# Side-chain changes in a nanobody against a HicB-like antitoxin

The target is a HicB-like antitoxin of toxin-antitoxin system domain-containing protein from the Microgenomates group, possibly just one domain of it.

Target sequence: MSKTPPRLTDKFQIQKKRVILDTMKTNILKYNVIIKKEDKYFVAYVPTLGISDFGKSLEEAKKNVKAAITVHVEGLIKTKSEVPPPDNEDFYISQAEITINKNPKFAY

Starting nanobody, numbered sequentially along the chain: QVQLQESGGGLVQPGGSLRLSCAASGTGFALKVMGWYRQAPGKERELVASISGLLRIKYAESVEGRFTISRDNVKNTLYLQMNSLKPEDTAMYYCRDLVEGSWGQGTQVTVSS

Here is the predicted structure of the unmutated complex.
Amino acid sequence: MSKTPPRLTDKFQIQKKRVILDTMKTNILKYNVIIKKEDKYFVAYVPTLGISDFGKSLEEAKKNVKAAITVHVEGLIKTKSEVPPPDNEDFYISQAEITINKNPKFAY
Amino acid sequence: QVQLQESGGGLVQPGGSLRLSCAASGTGFALKVMGWYRQAPGKERELVASISGLLRIKYAESVEGRFTISRDNVKNTLYLQMNSLKPEDTAMYYCRDLVEGSWGQGTQVTVSS
């Protein structure tokens, strides 16, 4: 698939377009978030980044951890550090209930 | 895996002060919600204070205004400055990564009236 060459020979207009595109570039990154209730608060954890945050509600914890992800990733970009790749694949968590007839010794 | 070691507990008179420290090893300390928990004899454990990597802080109502949580991300150390201590603050104090569930050995704080 060939792209029609630009008819613009004005270096100023071409340079201006490149600057505008660079300043308007966006990237959408997805990271999985696991949330658990701890006492009366919700703790949100991002396994891929090792980030956590909390809130008084599920939605507040989601909002707060999103802010933490953003600050961290932007910091990595600013320092030219590697950014852990986003979680692009579907991810599912569930619980499995089992019944056993023995008394287990739990690892703590 | 983050390993946590508490210190700074002891015996203090009512109205006194103590500063607890929690040395963390491993990676990612600066990104994590860290907290202090306490458990008094005959009571359930309770969250005393927590702090996020963005320095979002929450205190239990019973300690707000008297305790100050802080972190030093260079030394990977969590702190709890406890002022105006009351006998009701007597408990074993634990440092914890709020994501992980295991308890350390803790540090005892005893406020004798």
């Amino acid at each position: 698939m060939s792209k029609t060459p630009p008819r613009l020979t004005d270096k100023f207009q071409i340079q201006k377009k490149r600057v505008i595109l660079d300043t308007m570039k966006t990237n959408i990154l997805k990271y999985n978030v696991i949330i658990k209730k701890e006492d009366k608060y919700f703790v949100a954890y991002v396994p891929t980044l090792g980030i956590s945050d909390f809130g008084k509600s599920l939605e507040e914890a989601k909002k707060n951890v999103k802010a933490a992800i953003t600050v961290h990733v932007e910091g990595l970009i600013k320092t030219k550090s590697e950014v852990p790749p986003p979680d692009n694949e579907d991810f599912y968590i569930s619980q499995a209930e089992i019944t056993i007839n023995k008394n287990p010794k739990f690892a703590y | 895996q983050v390993q946590l070691q508490e210190s700074g507990g002891g015996l203090v008179q009512p109205g006194g002060s103590l500063r607890l420290s929690c040395a963390a090893s491993g990676t990612g300390f600066a990104l994590k919600v860290m907290g202090w928990y306490r458990q008094a004899p005959g009571k359930e454990r309770e969250l005393v204070a927590s702090i996020s990597g963005l320095l979002r802080i929450k205190y239990a109502e019973s300690v707000e205004g008297r305790f100050t949580i802080s972190r030093d991300n260079v030394k990977n150390t969590l702190y709890l400055q406890m002022n105006s201590l009351k006998p009701e603050d007597t408990a074993m104090y634990y440092c914890r990564d709020l994501v992980e569930g295991s308890w350390g050995q803790g540090t005892q704080v005893t406020v004798s009236s």

All structures and binding effects described here were computed, and none was measured.

## Step 1: Leu98 to Tyr and Glu100 to Gly

In the nanobody's CDR3, Leu98 rested on target Val43 and made a backbone hydrogen bond to target Lys36, while Glu100 had no steady partner. Changing both gave a design that was inferior by the score, so the starting sequence remained the parent. The complex could not be modelled reliably. Tyrosine may have been too bulky, but the paired changes left the cause open.

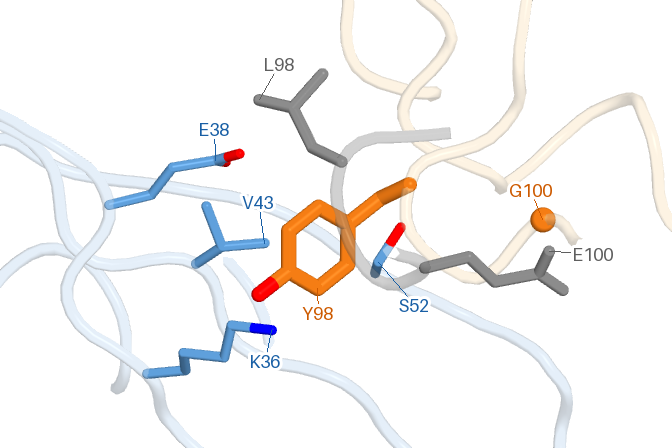
Leu98 to Tyr and Glu100 to Gly near target Lys36, Glu38, Val43 and Ser52, with old side chains gray, new ones orange and target residues blue. In every panel, a dashed line is a polar contact in that particular model; the description keeps to bonds found in a majority of the models.

## Step 2: Gly53 to Phe

Gly53, in CDR2, made no lasting contact with the target. With phenylalanine there, the design was expected to be a stronger binder and became the parent. The ring lay against Ala68, Val71 and His72 on a target helix, probably covering a largely nonpolar patch that glycine had left open.

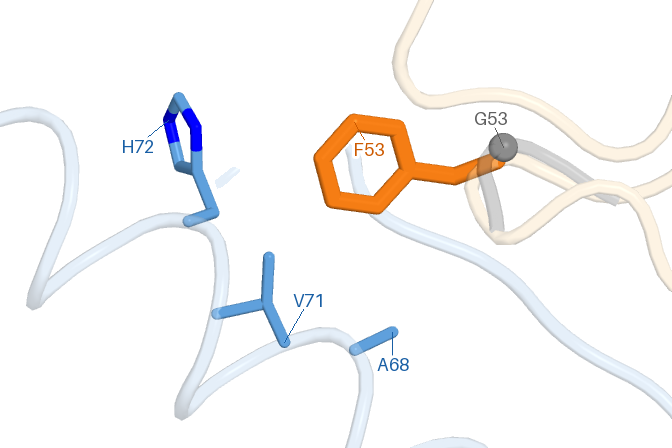
Gly53 to Phe beside target Ala68, Val71 and His72.

## Step 3: Ser50 to Leu

Ser50 of CDR2 only grazed target Phe54. The leucine version was superior by the score and was carried forward. Leu50 packed against target Tyr41 and Phe54, two aromatic rings that likely suited a greasy neighbour better than a small polar one. The nanobody's Leu47 also gained contact with target Tyr41, and its Leu98 with target Val43, although its Lys58 lost a hydrogen bond to Tyr41.

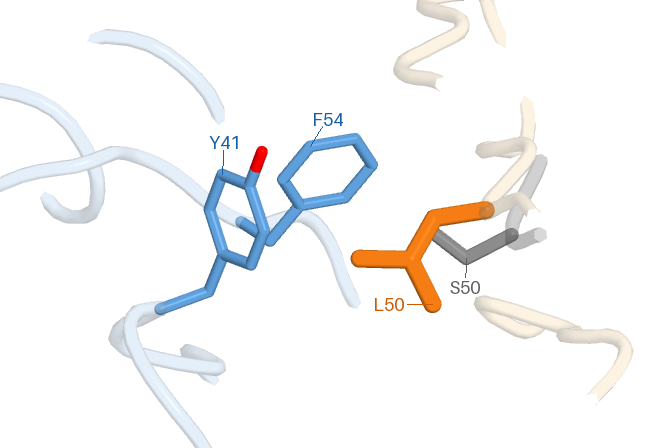
Ser50 to Leu with target Tyr41 and Phe54.

## Step 4: Lys58 to Tyr

Lys58, in CDR2, leaned on target Tyr41 and Phe54, with its positive charge near target Lys56. Tyrosine left the score about level, and the parent stayed. Tyr58 kept both packing contacts, hydrogen-bonded to Tyr41 and removed the pairing of like charges. The contacts did not explain why this brought no gain.

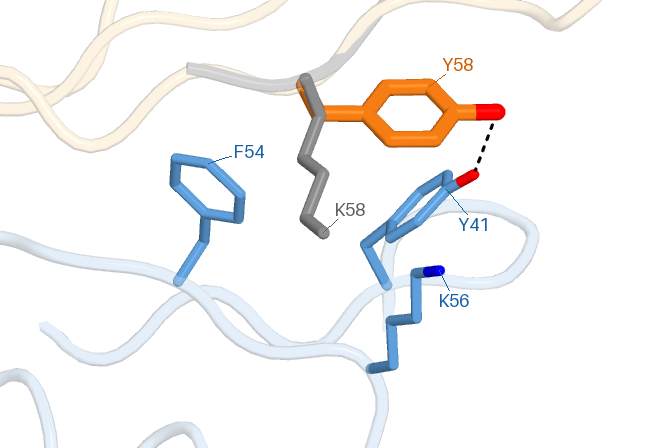
Lys58 to Tyr among target Tyr41, Phe54 and Lys56.

## Step 5: Ser52 to Arg

The nanobody's Ser52, in CDR2, sat against target Phe54. Arginine here was expected to make a much weaker binder and was dropped. No trustworthy arrangement of the complex emerged, perhaps because the long, charged side chain needed more room than serine's site offered.

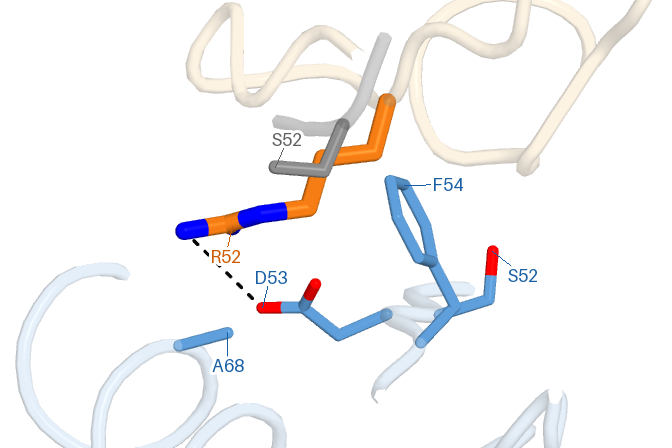
Nanobody Ser52 to Arg near target Ser52, Asp53, Phe54 and Ala68.

## Step 6: Val33 to Gln

Val33 of CDR1 lay along a target strand, touching Ser52, Asp53 and Phe54 and making a backbone hydrogen bond to that serine. The glutamine design was far inferior by the score and was set aside. Its placement on the target was uncertain. A longer side chain may have prevented the close approach that the backbone bond required.

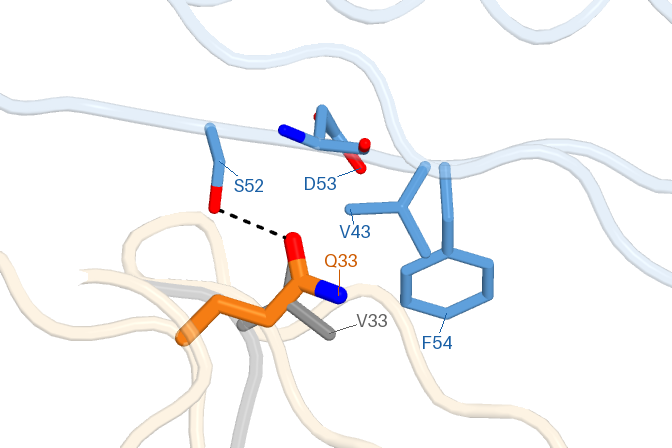
Val33 to Gln near target Val43, Ser52, Asp53 and Phe54.

## Step 7: Leu98 to Ala and Glu100 to Gly

In CDR3, Leu98 still touched target Val43 and bonded through its backbone to target Lys36, and Glu100 still lacked a steady contact. This pair of changes was expected to give a stronger binder, and the design became the parent.

Ala98 kept the Val43 contact without the backbone bond, and Gly100 brushed Lys36. The nanobody's framework residue Tyr37 gained packing against target Glu38, while its Arg96 lost a salt bridge to that glutamate. Smaller residues may have let the loop settle more comfortably, but neither change could be credited alone. The contrast with step 1 hinted that position 98 preferred alanine to tyrosine, though the parents differed too.

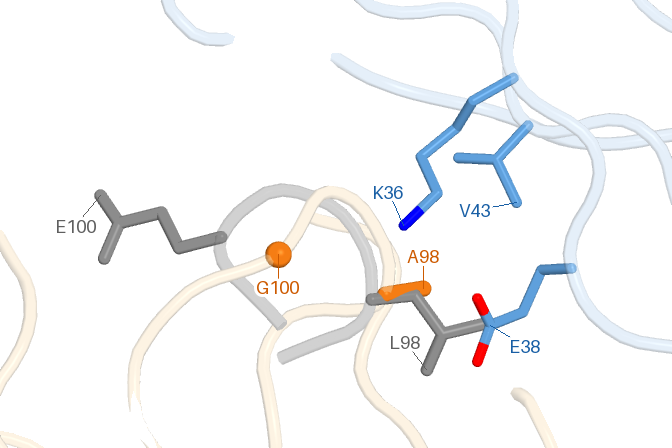
Leu98 to Ala and Glu100 to Gly with target Lys36, Glu38 and Val43.

## Step 8: Val33 to Ser

Val33 covered target Ser52, Asp53 and Phe54 from CDR1. With serine, the design was expected to bind about as well, and the parent was retained. Ser33 kept the backbone bond to target Ser52 and added hydrogen bonds to that residue's backbone and side chain. Losses may have offset these: it no longer packed on Asp53, and the nanobody's Tyr37 and Leu47 let go of target Glu38 and Asp39, respectively.

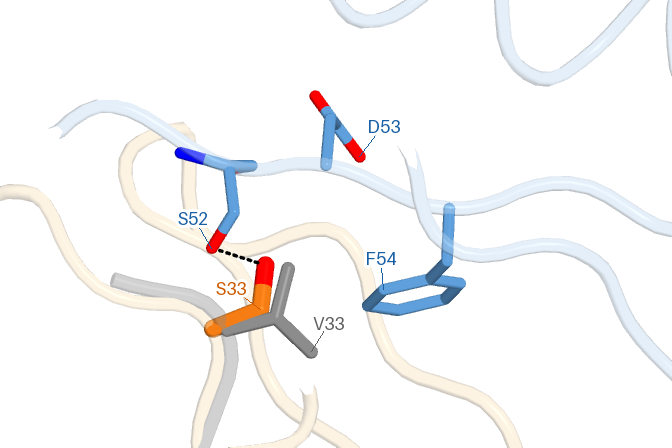
Val33 to Ser along target Ser52, Asp53 and Phe54.

## Step 9: Leu31 to Asp and Val99 to Glu

Leu31 in CDR1 nestled against target Gly50, Ile51 and His72, and its backbone paired with that of target Ser52. Val99 in CDR3 touched target Tyr45 and made a backbone hydrogen bond to target Lys36. The doubly acidic design was expected to be a much weaker binder and was discarded. It had no dependable binding geometry. Burying a charge in place of a nonpolar group is costly, and either change or both could have been responsible.

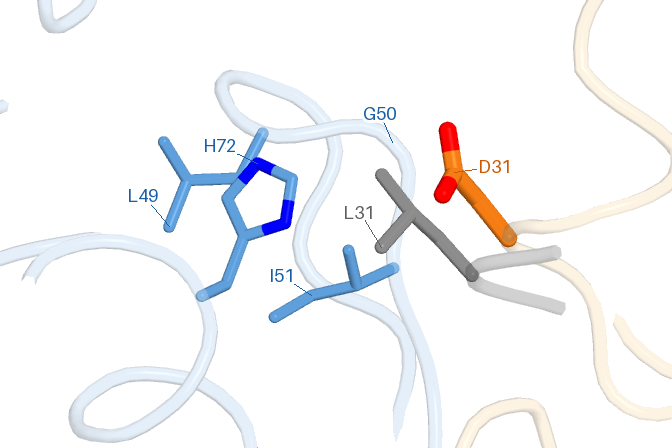
Leu31 to Asp near target Leu49, Gly50, Ile51 and His72.

## Step 10: Ser52 to Arg on the later parent

The nanobody's Ser52, still against target Phe54, was changed to arginine in the parent carrying Ala98 and Gly100. The result was far inferior by the score, leaving the parent in place.

This time the contacts could be modelled. Arg52 packed on target Asp53 and Phe54, formed a salt bridge with Asp53 and hydrogen-bonded to the backbone of target Ser52. However, the nanobody's Phe53 lost all its contacts with the target helix. Accommodating arginine apparently displaced the neighbouring ring, at a cost the new polar bonds did not repay.

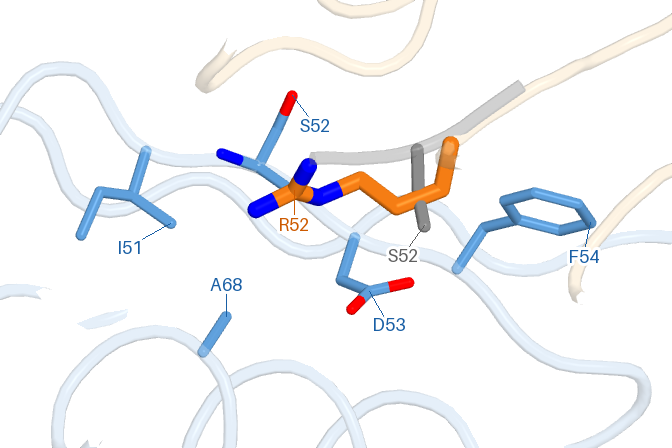
Nanobody Ser52 to Arg with target Ile51, Ser52, Asp53, Phe54 and Ala68.

## Step 11: Leu31 to Ile

Leu31 of CDR1 contacted target Gly50, Ile51 and His72, alongside its backbone bond to target Ser52. Its isomer isoleucine gave a design expected to be a weaker binder, which was not kept. Ile31 retained all those contacts, so they offered no explanation. Branching closer to the backbone may have made for a poorer fit.

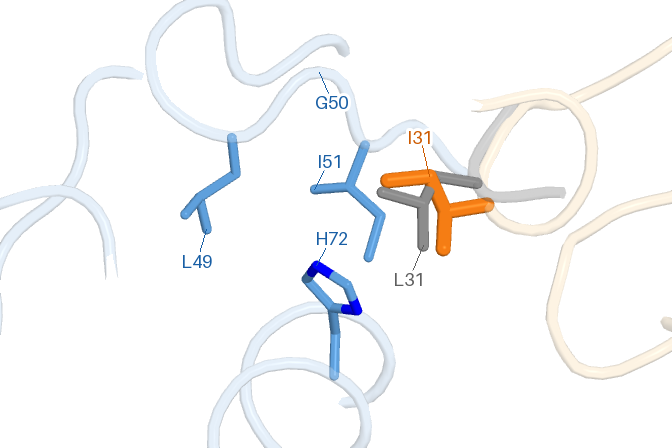
Leu31 to Ile beside target Leu49, Gly50, Ile51 and His72.

## Step 12: Val33 to Ala

Val33, the CDR1 residue lying over target Ser52, Asp53 and Phe54, was shortened to alanine. The two designs were roughly equal by the score, so valine stayed. Ala33 preserved the packing and the backbone bond. The nanobody's Tyr37 moved its hydrogen bond from target Glu38 to Tyr41, and its Leu47 left target Asp39. Taken with serine and glutamine, this suggested that compactness mattered more than polarity at position 33.

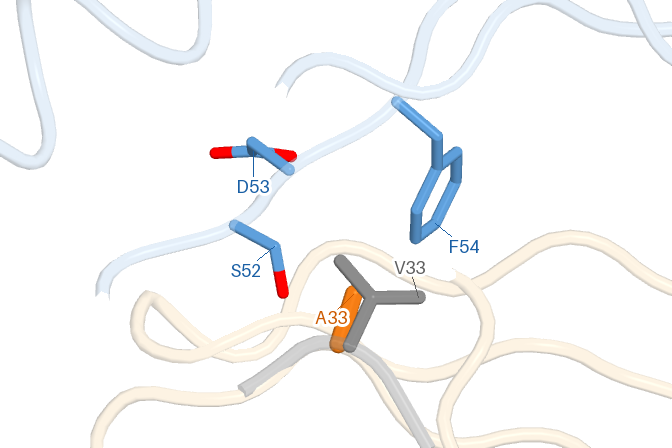
Val33 to Ala along target Ser52, Asp53 and Phe54.

## Step 13: Phe53 to Ser

The ring of Phe53 in CDR2 covered target Ala68, Val71 and His72. Serine was inferior by the score and was not adopted. It made only glancing contact with target Ile51, Ser52 and Ala68, presumably leaving the helix patch exposed much as glycine had.

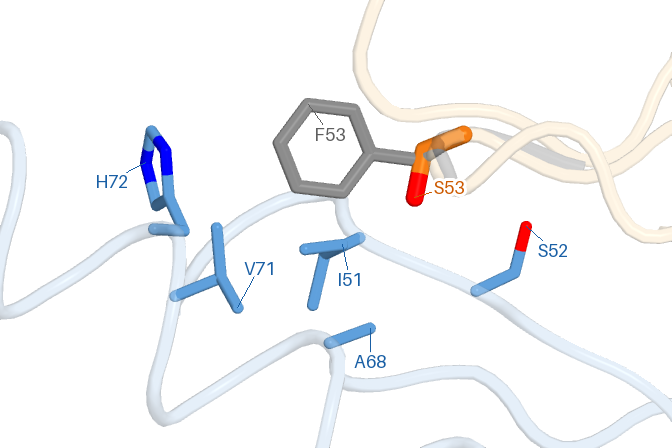
Phe53 to Ser near target Ile51, Ser52, Ala68, Val71 and His72.

## Step 14: Leu54 to Met

Leu54 of CDR2 rested on Ala67, Ala68 and Val71 of the target helix. Methionine left the expected binding essentially unchanged, and the parent stood. Met54 held on to Ala68 and Val71 but lost Ala67, while the nanobody's Ser52 gained packing and a hydrogen bond with target Asp53. Either nonpolar side chain seemed adequate here.

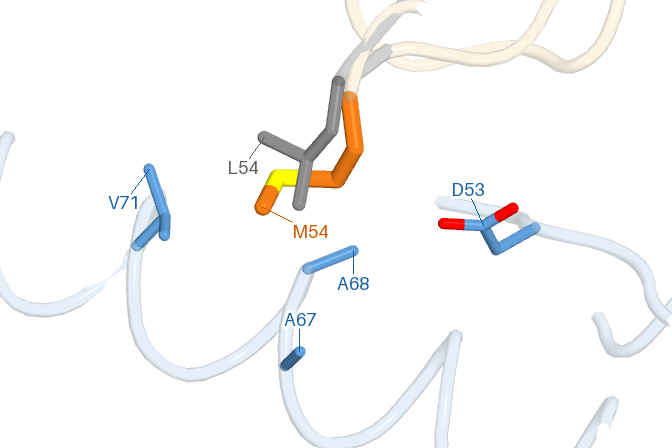
Leu54 to Met with target Asp53, Ala67, Ala68 and Val71.

## Step 15: Phe53 to Leu

Phe53, spanning target Ala68, Val71 and His72 from CDR2, was changed to leucine. The design was expected to be a much weaker binder and went no further. Leu53 reached only Ala68, suggesting that the patch needed the breadth of a ring as well as hydrophobicity. The contacts did not show why leucine fared even worse than serine.

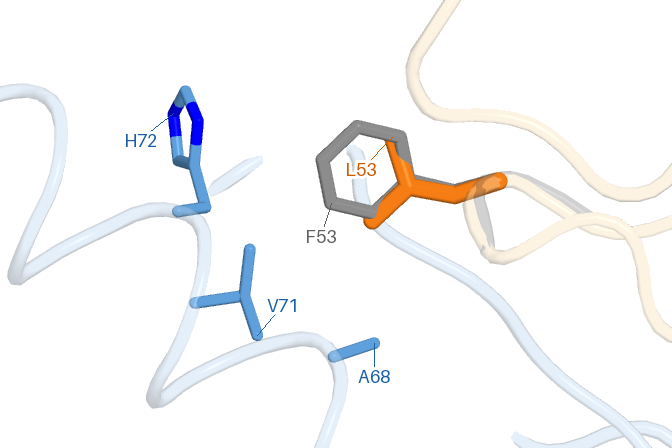
Phe53 to Leu facing target Ala68, Val71 and His72.

## Step 16: Ser52 to Ile

Isoleucine replaced the nanobody's Ser52, the CDR2 residue touching target Phe54. By the score it was far inferior, so serine remained. The model gave no reliable placement on the target. Since both a charged and a nonpolar replacement had fared badly, limited space was the likeliest shared cause.

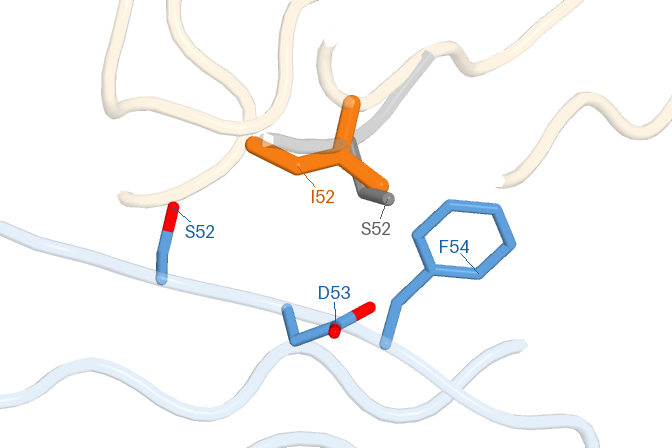
Nanobody Ser52 to Ile near target Ser52, Asp53 and Phe54.

## The resulting design and what the target wants

The best design came from step 7 and carried Ser50 to Leu, Gly53 to Phe, Leu98 to Ala and Glu100 to Gly. It was expected to be a much stronger binder than the starting nanobody, and its interface was predicted with confidence.

Final sequence: QVQLQESGGGLVQPGGSLRLSCAASGTGFALKVMGWYRQAPGKERELVALISFLLRIKYAESVEGRFTISRDNVKNTLYLQMNSLKPEDTAMYYCRDAVGGSWGQGTQVTVSS

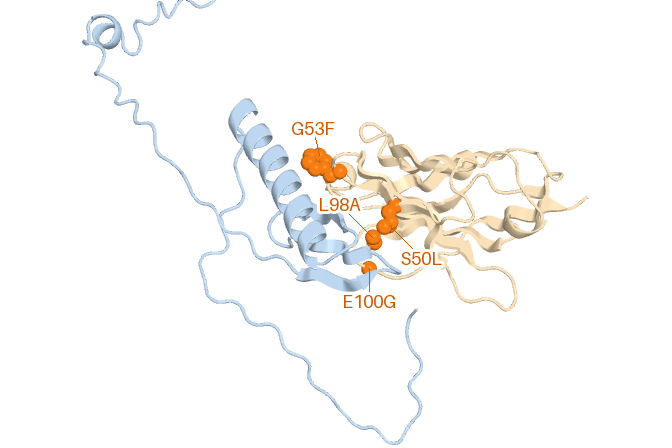
The whole final complex, with the target pale blue, the nanobody pale orange and side chains that differ from the start as orange spheres.

The predictions favored nonpolar cover for two target surfaces. On the helix bearing Ala68, Val71 and His72, they preferred phenylalanine at nanobody position 53, with leucine or methionine at 54. Against target Tyr41 and Phe54, they preferred leucine to serine at position 50 and accepted lysine or tyrosine at 58.

Along the target strand at Ser52, the models favored backbone hydrogen bonds from the nanobody's Leu31 and a compact residue at 33, whether valine, alanine or serine, with serine kept at nanobody position 52. In CDR3 they favored Ala98 and Gly100 as a pair, with Val99 against target Tyr45. The nanobody's Arg56 bonded to target Asp53 and Asn64, and its Tyr37 and Leu47 met target Glu38 and Asp39, but these positions were never varied.

The predictions argued against glutamine at nanobody position 33, bulky residues at 52, smaller ones at 53, isoleucine at 31, and the pairs Asp31 with Glu99 and Tyr98 with Gly100. Extra hydrogen bonds or salt bridges brought no predicted gain when existing packing was lost along the way.